The surface this binder covers is mostly beta strand: a patch of valine, leucine and methionine side chains, bordered by backbone groups free to form hydrogen bonds, with an acidic stretch of helix to one side. It belongs to a PqqD family peptide modification chaperone from Paenibacillus macerans.

Target sequence: MSNICKKIKSPCHKVQDDLYLVLSPVGNMVALNESLYFIWDNCNGRKSSHDMAVKLYDLCTNKHEININQMESDIDDAIVSLLEDQLIVRV

The binder is a helical miniprotein of 94 residues that meets this surface with its first and third helices.

Starting design: SFEYRAKNKEKVLEELTGVYEKLKKKNGKENELVKEIKEKLEKFKSVLDKMKEAAKKAKEDKEAEKLAAKLNKELNTIAFEIVDVIRELQKENQ

The two are predicted to dock like this:
Amino acid sequence: MSNICKKIKSPCHKVQDDLYLVLSPVGNMVALNESLYFIWDNCNGRKSSHDMAVKLYDLCTNKHEININQMESDIDDAIVSLLEDQLIVRV
Amino acid sequence: SFEYRAKNKEKVLEELTGVYEKLKKKNGKENELVKEIKEKLEKFKSVLDKMKEAAKKAKEDKEAEKLAAKLNKELNTIAFEIVDVIRELQKENQ
């Protein structure tokens, strides 16, 4: 709930599967994998880490291999990384 | 800080180099677009080495700060040029 973030409008280029380059307004260029890109793209100021975990879980074909609580924790870690990279802000 | 931006550019270089190696294996090192990617990666690395040196001095030296900013902007441009060539080669492979 306290981890609701909004992405900063930034140029983004998909280089290939599992690789995106995003250029923040301060000139910080960051390489994102598919998971980090998904999280960044879904930070709309209204979604919590739990909301994003549910959405990602629903998209997975291997649900039996996925712990949704661990996924939520991984998303929280991704949010910390994206905040440090200045690609999102807390709302 | 410019040191943080340079650290992220090292990760960008690592990722783009990995893409280059796969494209070289698939298309051969004599492919003209593969050669162009290699040349731009070499320039990226050279400019990045200079940026890392300038970034170390940027807190205490205004000219080093200006240089780090200039090199950071140049690296952003080179990175996007590399992506453009990668995409062009990927289209040829389809």

Every structure and every effect on binding described here is computed, and none is measured. Each trial makes one or more replacements in the binder and is compared with the reference, the best design so far, which at first is the starting design.

Binder Val12, on helix 1, rests against the target's Leu21 and Met29. Would p.Val12Ala leave the binder holding the target any differently from the reference?

Prediction: Yes, far more weakly. The variant has no reliable placement on the target, so its contacts cannot be read. Alanine probably leaves a gap where valine's methyl groups meet the hydrophobic patch. Val12 stays.

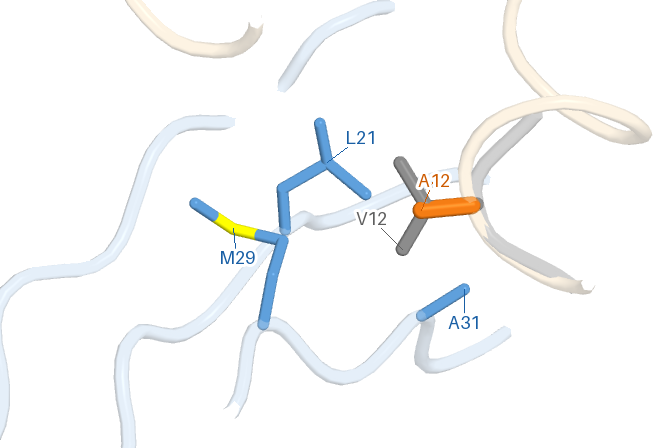
The p.Val12Ala site, with the old side chain in gray, the new one in orange, and target Leu21, Met29 and Ala31 in blue. In every panel, a dashed line is a polar contact in that particular model; the text goes by what most predictions agree on, which may be fewer bonds.

Near the start of helix 1, binder Tyr4 lies against target Asn28, Glu84 and Asp85, and hydrogen bonds to that aspartate. Would p.Tyr4Met make a stronger or a weaker candidate?

Prediction: Weaker, it seems. Methionine only grazes the target's Asn28 and Glu84, and the bond to Asp85 is gone. This acidic corner likely favors a hydrogen bond donor, which methionine's side chain lacks. Tyrosine is kept.

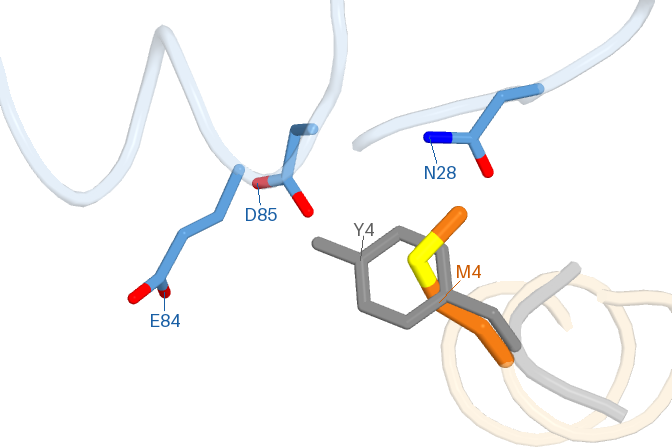
The p.Tyr4Met replacement beside target Asn28, Glu84 and Asp85.

On helix 3, binder Phe80 covers target His13, Leu23 and Met29, while binder Ile86 touches target Val15. Is p.Phe80Leu/p.Ile86Trp a neutral change for binding?

Prediction: No, it's highly detrimental. No dependable complex emerges, and the pair is dropped. Tryptophan may be too bulky beside target Val15, but this trial cannot separate its effect from the leucine's.

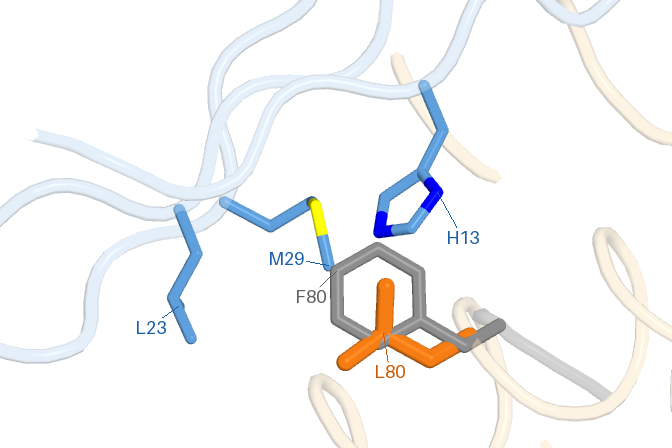
The p.Phe80Leu replacement with target His13, Leu23 and Met29.

Binder Arg5, on helix 1, hydrogen bonds to the backbone of target Val26 and leans on target Asn28. Does binding go up, go down or stay flat after p.Arg5Lys?

Prediction: Flat. Lysine lies against target Gly27 and Asn28 without the backbone bond, and binder Asn8 loses its hydrogen bond to target Asp85. Arginine's bond therefore seems to bring little net benefit. The reference is unchanged.

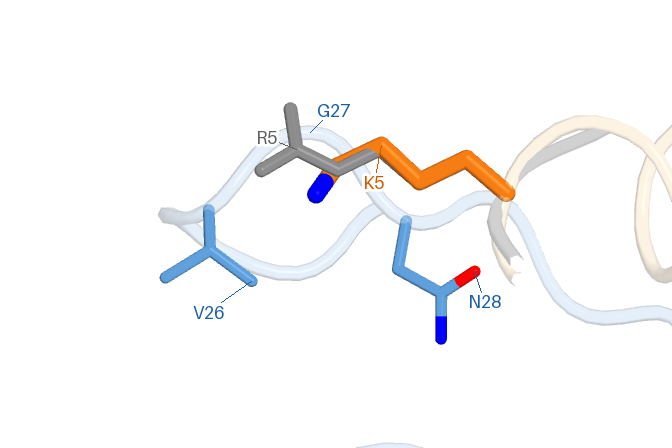
The p.Arg5Lys replacement near target Val26, Gly27 and Asn28.

Far apart on helix 3, binder Asn72 and Gln90 hydrogen bond to the target backbone at Gly27 and Val15, respectively. Is p.Asn72Tyr/p.Gln90Lys harmful or helpful to the complex?

Prediction: Very harmful. The binder can no longer be placed with confidence, and neither replacement is kept. A tyrosine ring may not fit where a small amide approaches the backbone, though the lysine could also be responsible.

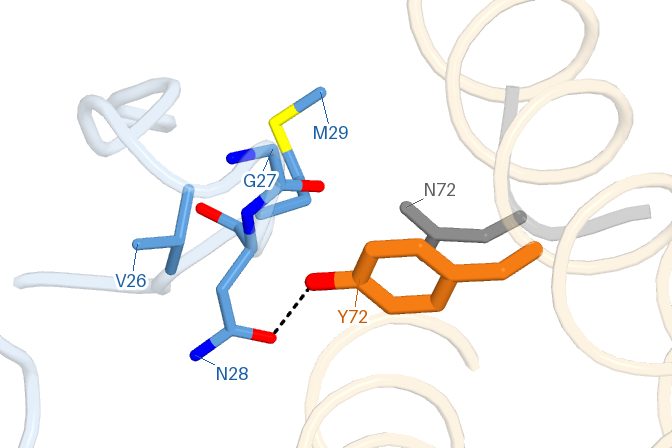
The p.Asn72Tyr replacement alongside target Val26, Gly27, Asn28 and Met29.

Back on helix 1, p.Val12Phe puts an aromatic ring where the binder's valine meets target Leu21 and Met29. Would this variant bind any differently from the reference?

Prediction: Yes, far more weakly, with no trustworthy bound arrangement. Since both alanine and phenylalanine fare badly, the site appears to select for size, with one underfilling it and the other crowding it. Valine remains.

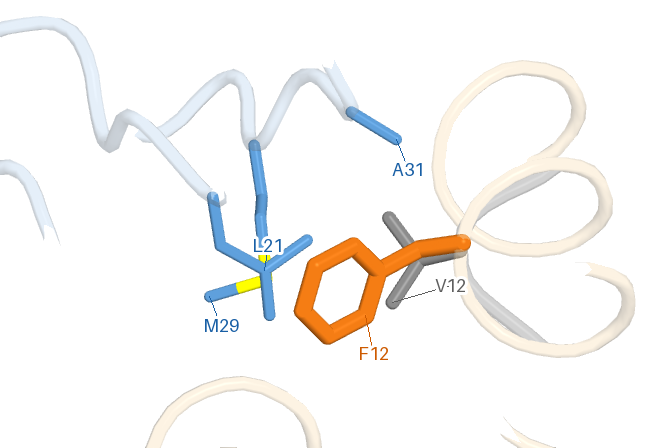
The p.Val12Phe variant laid onto the reference's pose, with target Leu21, Met29 and Ala31.

With p.Arg5Val, a short, uncharged side chain replaces the binder arginine that reaches the target's Val26 backbone and Asn28. Is this a stronger or a weaker candidate?

Prediction: Stronger, it seems. Valine keeps the contact with target Asn28 and gives up the backbone bond, while binder Tyr4 loses its own contact with that asparagine. The contacts alone do not explain the gain. Perhaps a compact side chain costs less to immobilize than a flexible arginine or lysine. This variant becomes the reference.

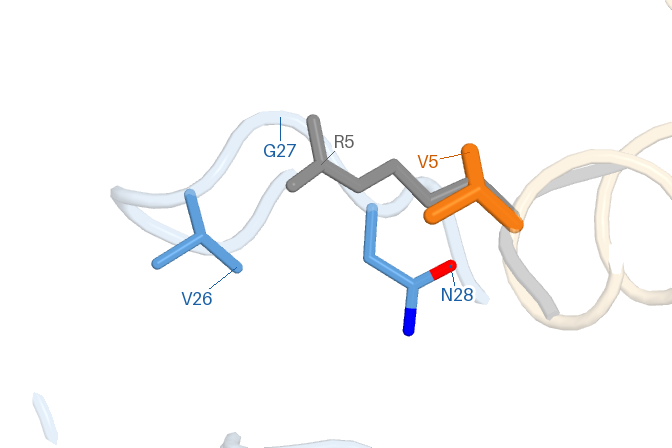
The p.Arg5Val replacement near target Val26, Gly27 and Asn28.

In the new reference, binder Phe80 touches target His13, Leu23 and Met29. Further along helix 3, Arg87 lies against target His13 and hydrogen bonds both to it and to the backbone of target Lys14. Is p.Phe80Leu/p.Arg87His neutral for binding?

Prediction: No, it's beneficial. Leucine retains contact with target His13 and Met29, though not Leu23, and histidine bonds to the target backbone at Lys14 and Val15. A better match to that strand is a plausible cause, but neither replacement can take the credit alone. Both enter the reference. Leucine's acceptability here also casts suspicion on the tryptophan it was paired with earlier.

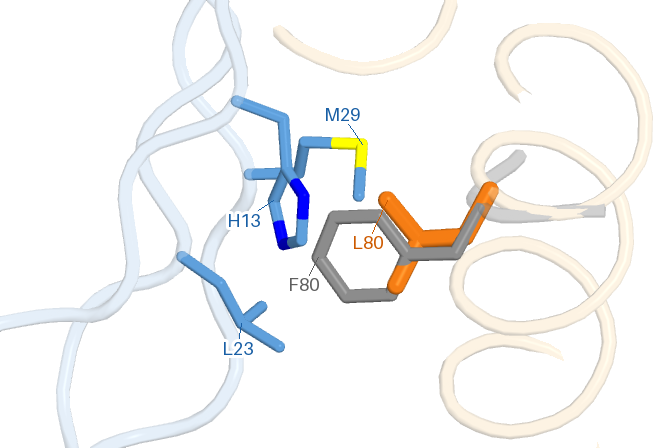
The p.Phe80Leu replacement among target His13, Leu23 and Met29.

Binder Tyr4 now contacts target Glu84 and Asp85, still hydrogen bonding to the latter. Binder Val47, on helix 2, has no lasting contact with the target. Up, down or flat: where does binding go after p.Tyr4Arg/p.Val47Ile?

Prediction: Flat. Arginine rests against target Glu84 and forms salt bridges with it and Asp85, while isoleucine stays out of the interface. One suitable polar interaction seems to stand in for another. The pair is not adopted.

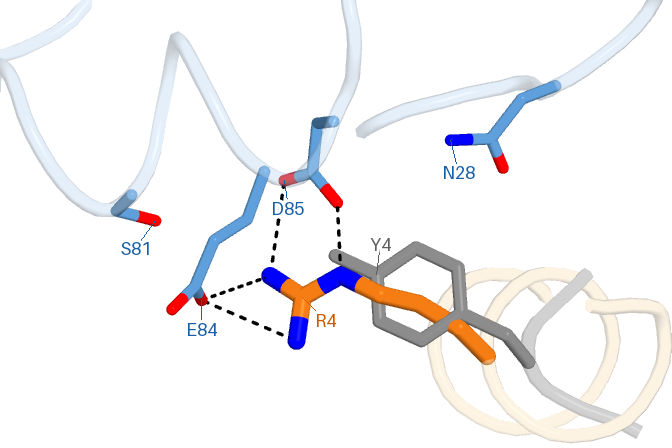
The p.Tyr4Arg replacement with target Asn28, Ser81, Glu84 and Asp85.

Binder Leu71 sits on helix 3 but makes no consistent contact with the target. Does p.Leu71Tyr harm or help the complex?

Prediction: Neither; it is roughly neutral. Tyrosine does not engage the target either, which probably explains why its extra bulk and hydroxyl matter so little. The reference keeps leucine.

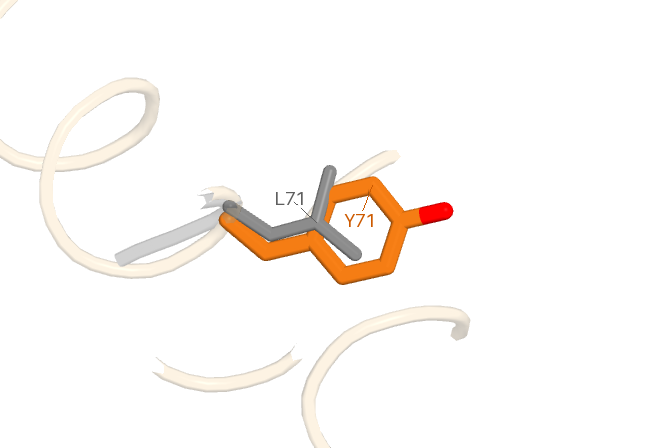
The p.Leu71Tyr replacement, with no target residue near enough to draw.

Binder Glu15, on helix 1, lies against target Leu19, and binder His87 bonds to the target backbone at Lys14 and Val15. Would p.Glu15Tyr/p.His87Gln change how well the binder holds on?

Prediction: Yes, it holds far more weakly. Tyrosine touches target Leu19 and Ala31, but glutamine keeps only the bond to target Lys14. Elsewhere, binder Tyr4 and Lys9 gain bonds to the target backbone at Glu84 and Gly27, respectively. Target Asp85 loses its packing with binder Tyr4 and its bond with binder Asn8, and binder Leu16 parts from target Val15.

These scattered changes suggest a shifted fit that the new contacts do not repay. Either replacement could be the cause, and both are discarded.

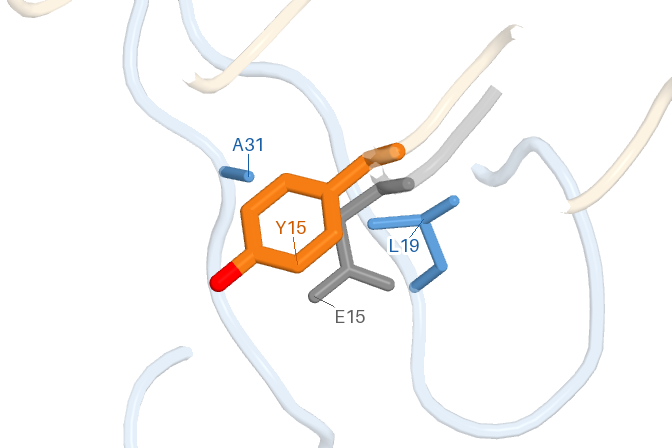
The p.Glu15Tyr replacement beside target Leu19 and Ala31.

Taken alone, p.Tyr4Arg replaces the binder tyrosine that touches target Glu84 and bonds to target Asp85. Would it give a stronger or a weaker candidate?

Prediction: Neither; it seems equivalent. Salt bridges to both acidic residues form again, so the earlier neutral result is unlikely to hide opposing effects at binder positions 4 and 47. Set beside methionine's decline, this suggests that a polar partner matters here, while a full charge adds little. Tyr4 stays.

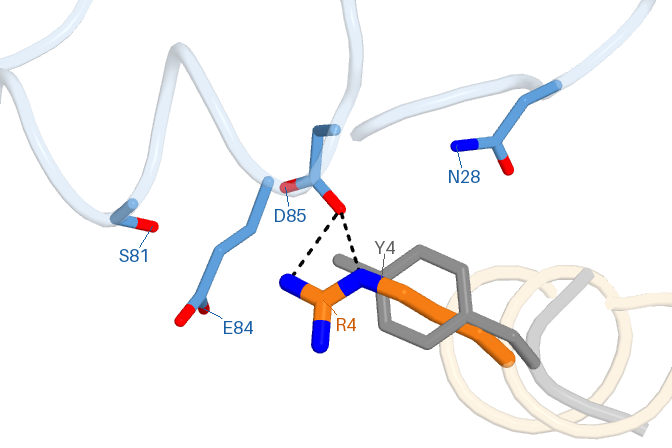
The lone p.Tyr4Arg replacement near target Asn28, Ser81, Glu84 and Asp85.

In the reference, binder Asn76 on helix 3 hydrogen bonds to the backbone of target Gly27 and touches target Met29. Is p.Asn76Val a neutral change?

Prediction: No, it's detrimental. Valine contacts target Leu23 instead, and binder Asn8 settles against target Asn28. That packing apparently cannot make up for a backbone bond that valine's side chain is unable to form. Asparagine is retained.

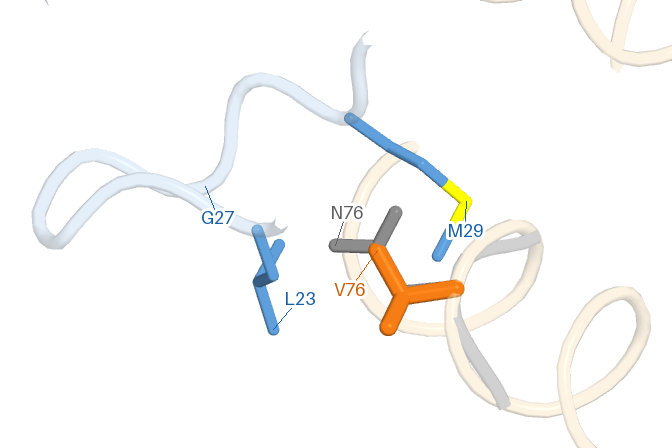
The p.Asn76Val replacement with target Leu23, Gly27 and Met29.

Binder Leu16, on helix 1, meets target Val15, while binder Asn72 bonds to the backbone of target Gly27. Is binding up, down or flat after p.Leu16Met/p.Asn72Asp?

Prediction: Far down. Methionine only brushes target Leu21, aspartate hardly reaches target Gly27, and binder Val83 loses contact with target Val15. Aspartate resembles asparagine in shape but cannot donate a hydrogen bond to a backbone carbonyl. That loss, looser hydrophobic packing or both may be responsible. The reference stands.

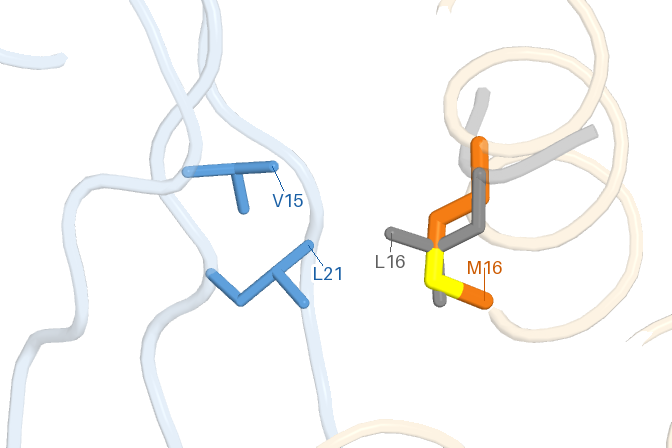
The p.Leu16Met replacement beside target Val15 and Leu21.

The pair p.Leu16Ala/p.Leu80Phe shortens the binder leucine touching target Val15 and restores phenylalanine where another leucine meets target His13 and Met29. Is it harmful or helpful?

Prediction: Very harmful. The complex has no convincing arrangement, and both leucines stay. Because earlier references accommodate Phe80, a cavity left by Ala16 is the likelier explanation, although phenylalanine is not tested alone in this background.

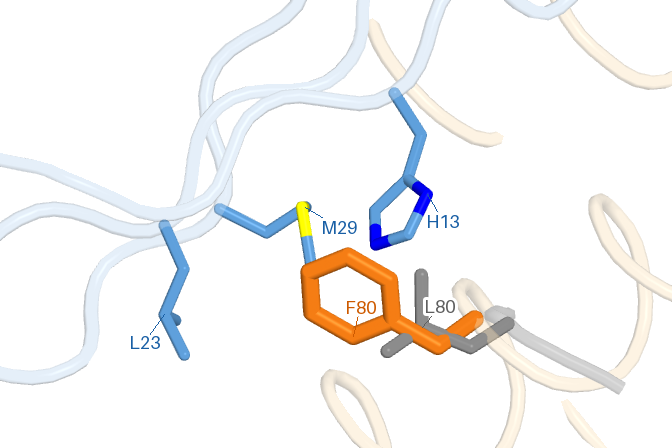
The p.Leu80Phe replacement with target His13, Leu23 and Met29.

Binder Lys9, on helix 1, lies against target Met29. Would p.Lys9Asn leave the design binding any differently?

Prediction: No, essentially no differently. The shorter asparagine only skims that methionine. Lysine's contact is probably peripheral, since several other binder side chains cover the same residue. The replacement is not carried forward.

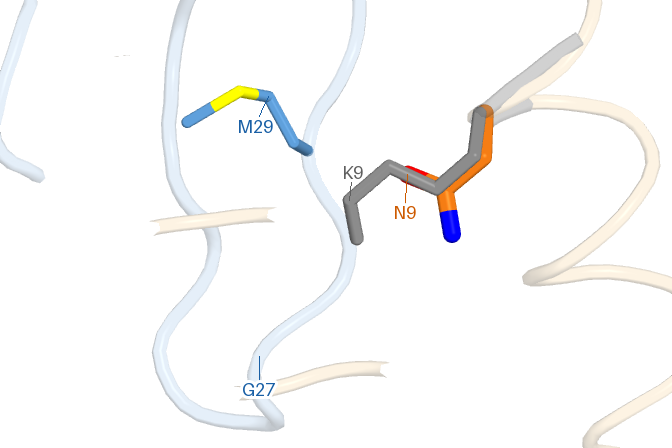
The p.Lys9Asn replacement near target Gly27 and Met29.

Binder Leu80 contacts target His13 and Met29, and a helical turn away, binder Val83 contacts target Val15. Would p.Leu80Val/p.Val83Gln be a stronger or a weaker candidate?

Prediction: Much weaker, it seems, and its position on the target is uncertain. Shortening one hydrophobic side chain while making its neighbor polar may spoil the fit over the strands, though the effects cannot be separated. Neither is kept.

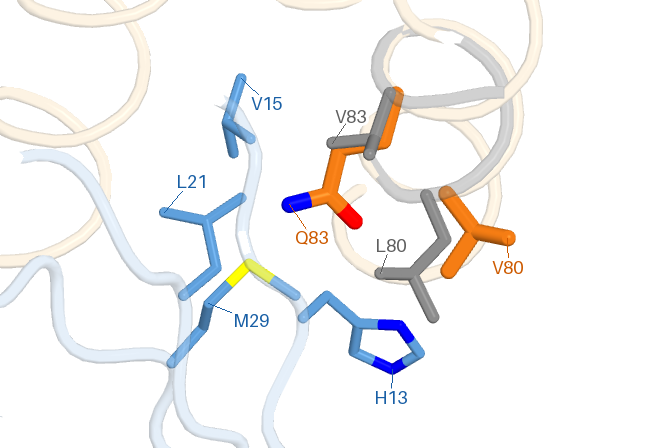
The p.Leu80Val/p.Val83Gln variant laid onto the reference's pose, with target His13, Val15, Leu21 and Met29.

With p.Asn76Tyr, a large aromatic side chain replaces the binder amide that bonds to the target's Gly27 backbone and touches its Met29. Is this neutral as far as binding goes?

Prediction: No, it's highly detrimental. Tyrosine hydrogen bonds to target His13 and lies against target Leu23 and Met29, but the Gly27 bond disappears and binder Leu80 loses its contact with Met29. Binder Tyr4 gains a bond to the backbone of target Glu84, and binder Asn8 gains packing with target Asn28. Like valine, tyrosine forfeits asparagine's backbone bond, and its bulk may also displace a neighbor. Asn76 stays.

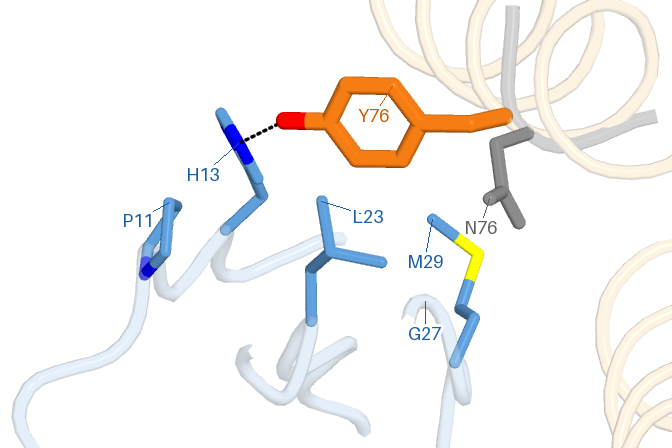
The p.Asn76Tyr replacement among target Pro11, His13, Leu23, Gly27 and Met29.

The best design overall carries p.Arg5Val/p.Phe80Leu/p.Arg87His. It is predicted to bind better than the starting design, and its interface is modelled with confidence.

Final design: SFEYVAKNKEKVLEELTGVYEKLKKKNGKENELVKEIKEKLEKFKSVLDKMKEAAKKAKEDKEAEKLAAKLNKELNTIALEIVDVIHELQKENQ

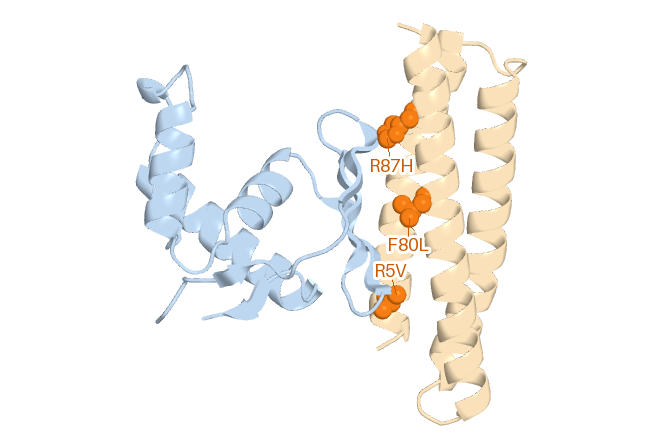
The whole final complex, with the target in pale blue, the binder in pale orange, and the changed binder side chains Val5, Leu80 and His87 as orange spheres.

For this target, the predictions favor a hydrophobic center built from closely fitted aliphatic side chains. Binder Val12 meets target Leu21 and Met29, and tolerates neither alanine nor phenylalanine. Binder Ala79 and Leu80 also cover target Met29, while binder Leu16, Val83 and Ile86 gather around target Val15. Variants that alter this last group all fare badly, although each carries a second replacement.

Around that center, they favor compact polar side chains that bond to the target's backbone: binder Asn72 and Asn76 at target Gly27, and binder His87 at target Lys14 and Val15. The evidence is most direct for Asn76, and His87 is favored as a pair with Leu80. Toward the acidic corner, where binder Asn8 bonds to target Asn28 and Asp85, binder position 4 suits a donor such as tyrosine or arginine, and position 5 does better with valine than with a long, positive side chain. The replacements tried at binder positions 9, 47 and 71 make little predicted difference.

The changes to avoid, by these predictions, are hollowing out the center, trading backbone hydrogen bonds for hydrophobic contact, and adding large aromatic rings along the strands, even where a ring finds new residues to touch.